The target was a response regulator from Bacteroidota.

Target sequence: MYRNTTAAKTLNCITDIKLIMDKNRIVLLADDDEDDRFIFQEALADVDPSVVFFSSNNGCEALERLGTRGFSPDIIFMDINMPVMNGIECLKKIKESKNYNKIPVIMYSTSGNDDARQECINLGANGFIQKPFSMMKMRDEIKNAMDSLSE

Starting nanobody, numbered sequentially along its chain: EVQLQASGGGLVQAGGSLRLSCAASGRIDSRYNMAWFRQAPGKEREFVTAILLANGSTSYTDSVKGRFTISRDNAKNTVYLEMNSLKPEDTAVYYCATSRLFFGSGELLASDMQYWGQGTQVTVSS

A model of the two together, with the target as the first chain:
């Protein structure tokens, strides 16, 4: 279904990845919930089908992918509650890194009673979204975030 | 540094209309949102409406939908709040505020805002 459409077109070598990243906007989502990743990918494709989408299941996987030669996302959406390394820990490592600290990071959470909102801002997050309940609202959130952080 | 100046408040009868203005100066660009909050006597400051400067997308608290309209004049760095069909419960001090951080289309919190204007009083008589 959705998870295989974009991913099934995965790039075959580092040169292909660099060419795509030079031409298209790159979005990285870190989120441990398969359904949330699926909904996000579908909504992103509806907003801009030319965007290249990557996902990671936790903060460690996100950092490992960021360490891949030639990979440079234009924006990161980061779920707070993830196993192994949560989103706040991951945000801190990204913003402390001179290699990654300029990448915009939007924190992404299921609950409005997440006390981490102010902490994320203080750690250098570029924004915060509460996960919406509908596909239409998800699309609007992604579009507005992309528009606000684009040059 | 951003400075905000809110104006346009006054006394109006129920069912009437008012237009508030918020002029922004300093380093403000398309990354900012602009918002209106209000505070009735004895209550906390509450979100009313916001507009993203990047694309003009708007949001409204439920109690004002269909009656209030936020708009902008980018040439003057000014945001407007057109208030129609005013009710006594709209009586409050209205504040404009802004932040360069992105927040979703849900209601903004007062703690999300980085800069605040002075309030302007709106009084709706029955």
């Amino acid at each position: 279904m959705y998870r295989n459409t974009t991913a099934a077109k995965t790039l075959n070598c580092i040169t292909d990845i660099k060419l795509i990243m030079d031409k298209n906007r790159i979005v990285l989502l870190a989120d441990d919930d398969e359904d949330d990743r699926f909904i996000f990918q579908e909504a992103l494709a509806d907003v801009d089908p030319s965007v290249v989408f990557f996902s990671s299941n936790n903060g460690c996987e996100a950092l490992e992918r960021l360490g891949t030669r030639g990979f440079s996302p234009d924006i990161i959406f980061m779920d707070i509650n993830m196993p192994v390394m949560n989103g706040i820990e991951c945000l801190k490592k990204i913003k402390e890194s001179k290699n990654y600290n300029k990448i915009p990071v939007i924190m992404y959470s299921t609950s409005g009673n997440d006390d981490a909102r102010q902490e994320c801002i203080n750690l250098g997050a570029n924004g915060f979204i509460q996960k919406p309940f509908s596909m239409m609202k998800m699309r609007d959130e992604i579009k507005n975030a992309m528009d606000s952080l684009s040059e | 540094e951003v400075q905000l100046q809110a104006s346009g408040g006054g006394l109006v009868q129920a069912g009437g209309s008012l237009r508030l203005s918020c002029a922004a100066s300093g380093r403000i660009d398309s990354r900012y949102n602009m918002a209106w909050f209000r505070q009735a006597p004895g209550k906390e400051r509450e979100f009313v409406t916001a507009i993203l400067l990047a694309n003009g997308s708007t949001s409204y608290t439920d109690s004002v939908k269909g009656r209030f309209t936020i708009s902008r004049d980018n040439a003057k760095n000014t945001v407007y709040l057109e208030m129609n069909s005013l009710k006594p419960e709209d009586t409050a001090v209205y504040y404009c505020a802004t932040s360069r951080l992105f927040f979703g289309s849900g209601e903004l919190l007062a703690s999300d805002m980085q800069y605040w204007g002075q309030g302007t009083q709106v009084t709706v008589s029955s």

All structures and effects on binding described here were predicted by computation, not measured in a laboratory.

## Variant 1: N55D

Once N55D was introduced, binding was expected to fall far below that of the starting design. Binder N55, in CDR2, had hydrogen-bonded to target N144 and D147, and the variant could not be placed reliably on the target. Aspartate probably failed here because it removed a hydrogen bond donor and set a negative charge beside D147. N55 was kept.

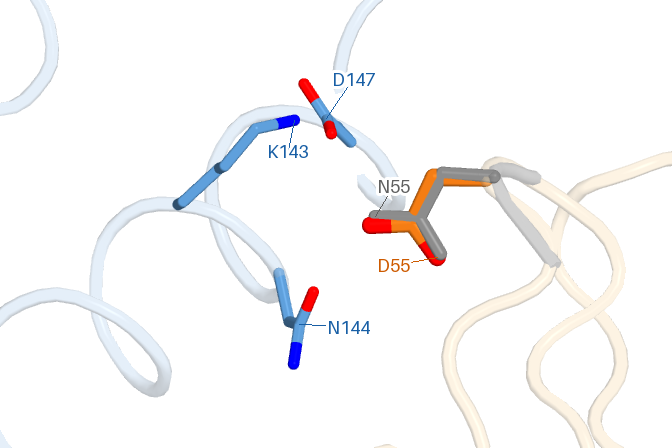
N55D overlaid on the earlier pose, with the old side chain gray, the new one orange and target K143, N144 and D147 blue. Dashes in these pictures mark polar contacts in a single prediction; the description keeps to bonds found in a majority of the models.

## Variant 2: D112R

The D112R variant was predicted to bind far less tightly than the starting design. Binder D112, in CDR3, had formed a salt bridge with target R117, and no dependable pose emerged after the mutation. Reversing the charge presumably turned that attraction into repulsion. The aspartate stayed.

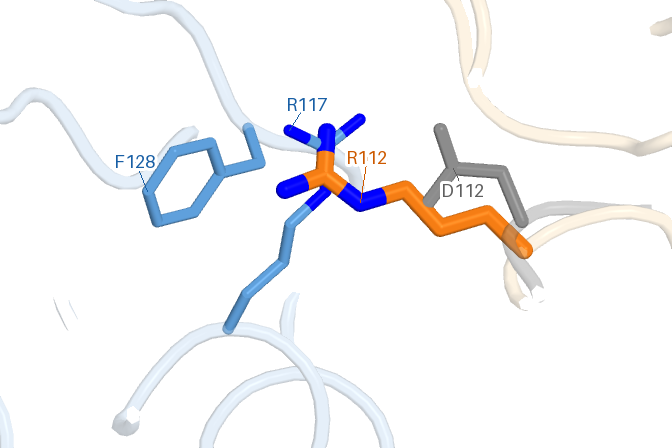
D112R superimposed on the earlier pose, with target R117 and F128.

## Variant 3: L109F

In the L109F variant, the modelled association with the target was stronger than in the starting design. Leucine at this CDR3 position had rested against target R117, whereas phenylalanine also reached target D114, probably thanks to its broader surface. Binder S111 gained a hydrogen bond to D114, and binder D112 gained one to target Q118, although it also came near the like charge of D114. This became the best design so far.

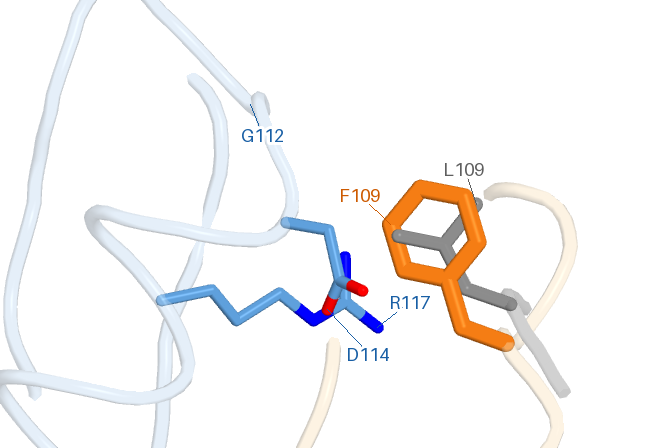
L109F beside target G112, D114 and R117.

## Variant 4: G106L

With G106L added, binding was expected to decrease relative to the best design so far. Neither residue at this CDR3 position touched the target steadily. However, binder S105 lost its hydrogen bonds to target E141 and binder F102 left target S148, while binder E107 gained a backbone hydrogen bond to target R117. Glycine may have allowed a loop shape that leucine resisted. The mutation was dropped.

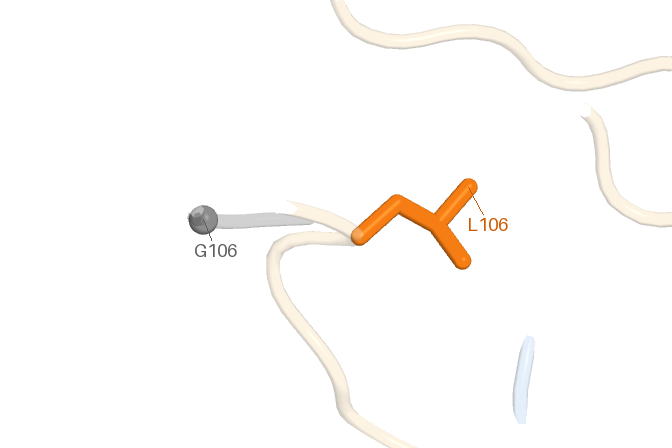
G106L, with the earlier binder overlaid on the new pose and no target residue near enough to draw.

## Variant 5: L52F

The L52F variant was predicted to hold the target much less tightly than the best design so far. Binder L52, in CDR2, had lain against target N144, but with phenylalanine the position of the binder became uncertain. The rigid ring may have been too bulky for that space. L52 was retained.

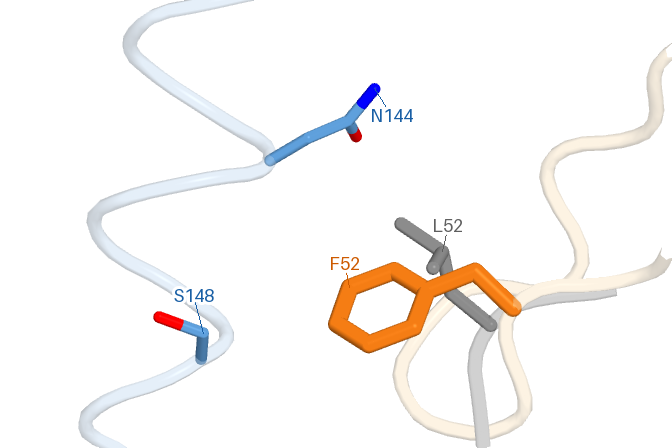
L52F with target N144 and S148.

## Variant 6: N55G+G104N+D112Y

In the N55G+G104N+D112Y variant, computed binding was far weaker than in the best design so far, and no reliable complex emerged. The mutations removed the binder amide that bonded to target N144 and D147 and the carboxylate that engaged target R117 and Q118. They also added a side chain at binder G104 in CDR3, whose backbone had hydrogen-bonded to that of target F128. The loss could not be assigned to any one change, and all were discarded.

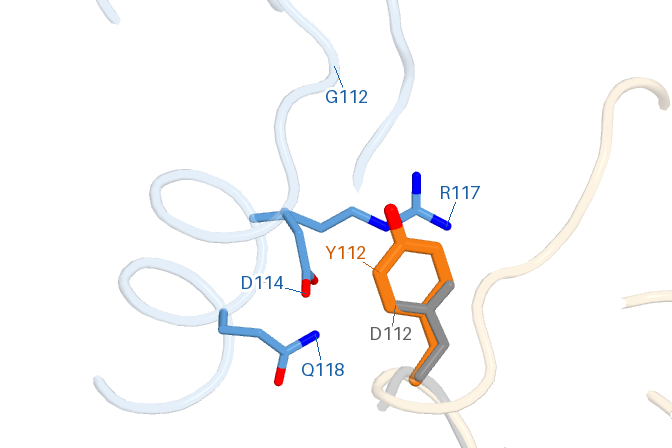
D112Y laid over the earlier pose, with target G112, D114, R117 and Q118.

## Variant 7: S57A

Once S57A was made, binding was expected to stay about level with the best design so far. Binder S57, in CDR2, had hydrogen-bonded to target N144, which alanine only grazed. That bond appeared dispensable, perhaps because binder L52 and N55 also engaged N144. With no gain from the change, serine remained.

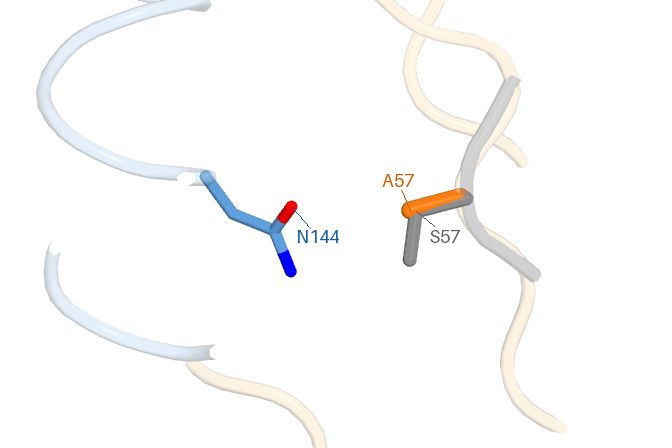
S57A next to target N144.

## Variant 8: L101I

The L101I variant was predicted to bind more tightly than the best design so far. Both isomers at this CDR3 position sat against target I121 and N126. Elsewhere, binder R31 gained a hydrogen bond to the backbone of target L149, and binder F102 lost contact with target I106. Isoleucine branches nearer the backbone and may have steadied the loop, but the contacts did not clearly explain the gain. L101I was carried forward.

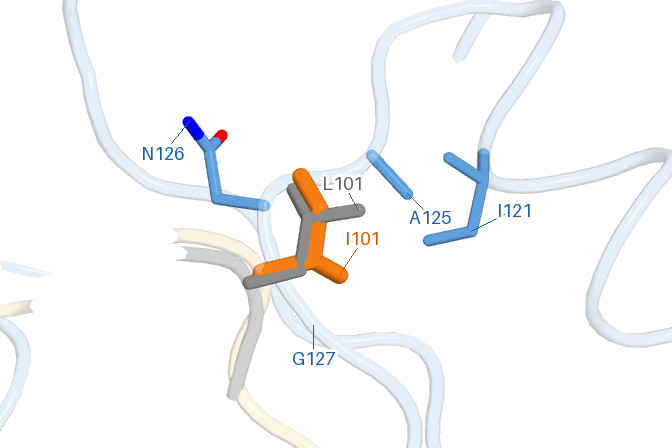
L101I among target I121, A125, N126 and G127.

## Variant 9: R100S+F109Y+A110P

In the R100S+F109Y+A110P variant, the modelled interaction was stronger than in the best design so far. Within CDR3, S100 brushed target N126 and L149, where arginine had brushed only N126. Binder Y109 preserved the packing against target D114 and R117, and position 110 made no lasting contact before or after. Binder R31 lost its bond to L149, and binder F102 its contact with target S148.

These contacts offered no clear cause. Proline may have stiffened the loop, but no mutation was tested alone. All three were carried forward.

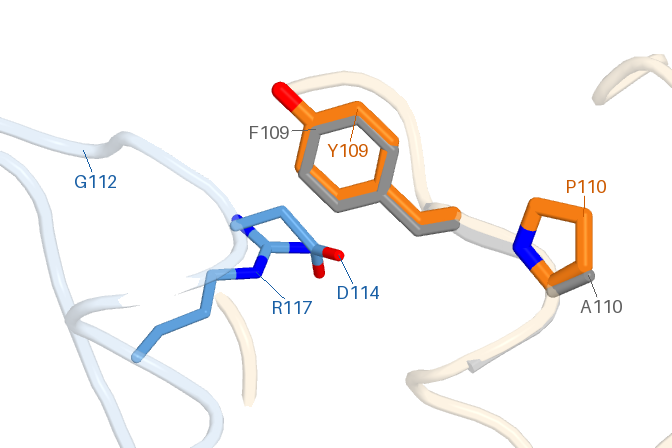
F109Y+A110P with target G112, D114 and R117.

## Variant 10: I101L+G104F+G106D

With I101L+G104F+G106D in place, binding was expected to drop sharply relative to the best design so far. Binder L101 still met target I121 and N126. Binder F104 leaned on target N144, whereas glycine had skimmed target F128, I129 and E141, and binder D106 formed a new salt bridge with target K137. Meanwhile, binder S105 lost its hydrogen bonds to E141, and binder F102 left target L149.

Replacing the glycines may have distorted CDR3, but I101L also undid an earlier gain, so the causes could not be separated. None was kept.

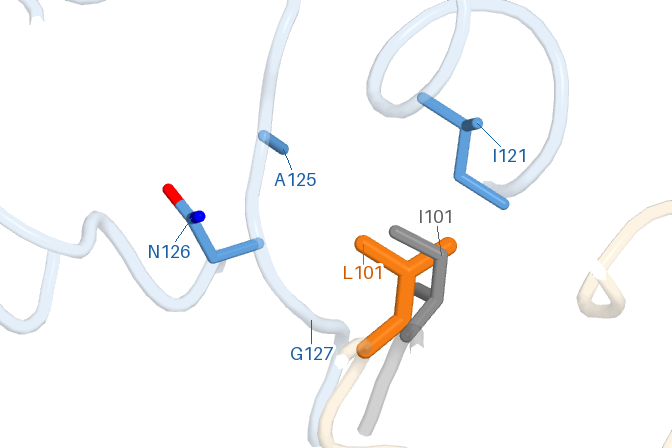
I101L with target I121, A125, N126 and G127.

## Variant 11: F103S

The F103S variant was predicted to bind far less tightly than the best design so far. The ring of binder F103, in CDR3, had covered target R117 and I121, and without it no trustworthy pose was found. Small, polar serine probably could not replace its packing against isoleucine and the long arginine side chain. F103 stayed.

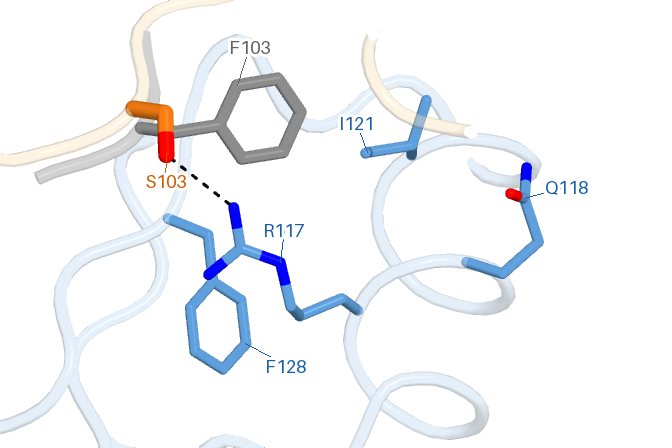
F103S facing target R117, Q118, I121 and F128.

## Variant 12: N33T

In the N33T variant, predicted binding was about as strong as in the best design so far. Neither side chain at this CDR1 position made a persistent contact with the target, which probably explained the lack of effect. The mutation was not adopted.

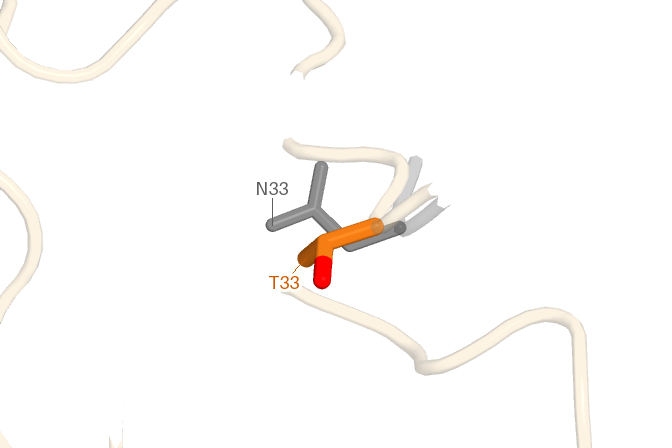
N33T, with no target residue close enough to appear.

## Variant 13: I101N+F102K+Y109L

Once I101N+F102K+Y109L was introduced, binding was expected to decrease greatly relative to the best design so far, and the complex could not be modelled with confidence. Binder F102, in CDR3, had nestled against target I129, N144, A145 and L149 while its backbone hydrogen-bonded to those of target N126 and F128. Lysine would bring a charge into that largely nonpolar site. The other mutations put a polar group by target I121 and removed the ring beside target D114 and R117. Any of these could have contributed, and all were rejected.

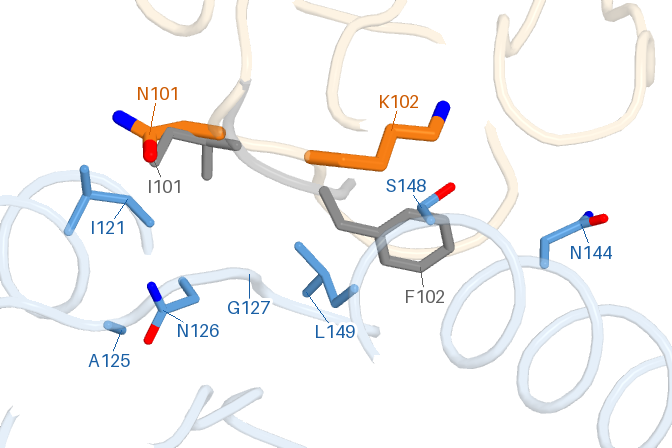
I101N+F102K overlaid on the earlier pose, with target I121, A125, N126, G127, N144, S148 and L149.

## Variant 14: F102W

The F102W variant was predicted to bind much more weakly than the best design so far. Tryptophan kept the packing partners and backbone bonds of phenylalanine and also reached target I106. Binder D112 moved away from target D114 and lost its hydrogen bond to target Q118, which bonded to binder S111 instead. These changes did not account for so large a loss, although the bigger ring may have strained the fit. F102 was retained.

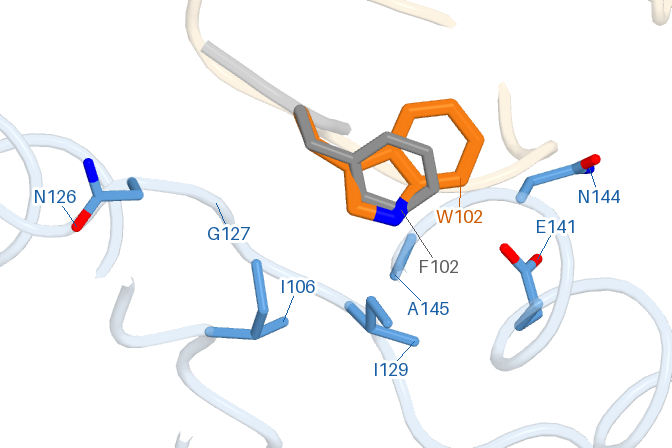
F102W amid target I106, N126, G127, I129, E141, N144 and A145.

## Variant 15: D112E

In the D112E variant, the computed association was weaker than in the best design so far. Glutamate kept the salt bridge with target R117 and remained near the like charge of target D114. However, its hydrogen bond to target Q118 was missing, as was that between binder S111 and D114. The extra methylene probably upset this polar network despite the conserved charge. D112 stayed.

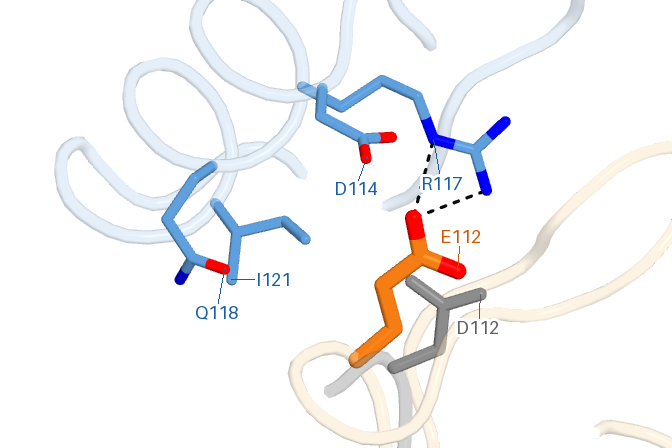
D112E with target D114, R117, Q118 and I121.

## Variant 16: Y109K

With Y109K, binding was expected to remain roughly level with the best design so far. Tyrosine had rested on target D114 and R117, whereas lysine lay against D114 and formed a salt bridge with it. Binder S111 lost its bond to D114, and binder D112 lost both its bond to target Q118 and its unfavourable closeness to D114. Gains and losses apparently cancelled, and tyrosine was kept.

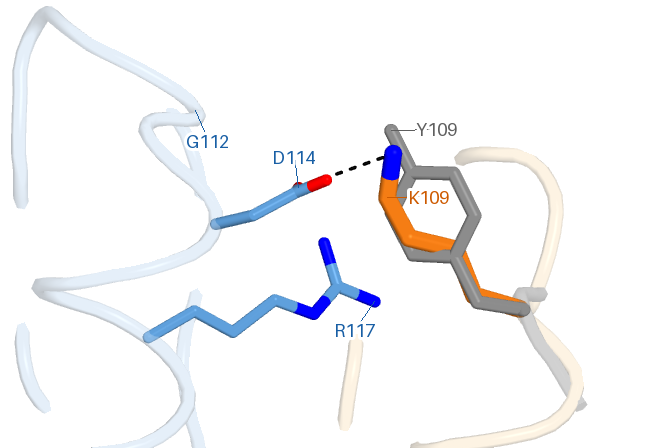
Y109K near target G112, D114 and R117.

## The final design and the target's preferences

The best design overall was variant 9, which carried R100S+L101I+L109Y+A110P relative to the start. It was predicted to bind far better than the starting nanobody, and its interface was modelled with confidence.

Final sequence: EVQLQASGGGLVQAGGSLRLSCAASGRIDSRYNMAWFRQAPGKEREFVTAILLANGSTSYTDSVKGRFTISRDNAKNTVYLEMNSLKPEDTAVYYCATSSIFFGSGELYPSDMQYWGQGTQVTVSS

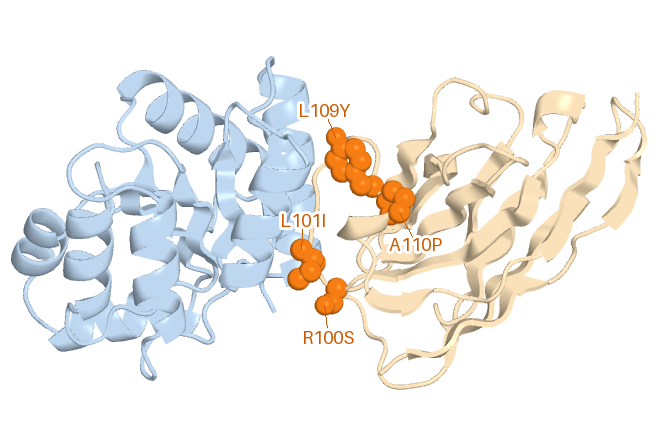
The final complex, with the target pale blue, the binder pale orange and the side chains that differ from the start as orange spheres.

The predictions favoured a closely fitted hydrophobic core in CDR3. Binder I101 lay against target I121 and N126, binder F102 against target I129, N144, A145 and L149, and binder F103 against target R117 and I121. Shape appeared to matter alongside hydrophobicity, since isoleucine surpassed leucine at 101, while tryptophan at 102 and serine at 103 were strongly disfavoured.

Around this core, the predictions favoured a side chain at binder position 109 that reached target D114, whether an aromatic ring or lysine, and a short acidic residue at binder position 112 to meet target R117 and Q118. In CDR2, they favoured leucine at 52 against target N144 and a neutral hydrogen bond donor at 55 beside target D147. Binder positions 33 and 57 tolerated the small changes tried, while S100 and P110 were supported only as part of a combination.

The changes to avoid, according to the predictions, were a negative charge facing target D147, a positive or longer side chain at binder position 112, and extra bulk at binder positions 52 and 102. They also favoured keeping binder G106 and, less certainly, G104, probably to preserve the loop shape that let binder S105 reach target E141.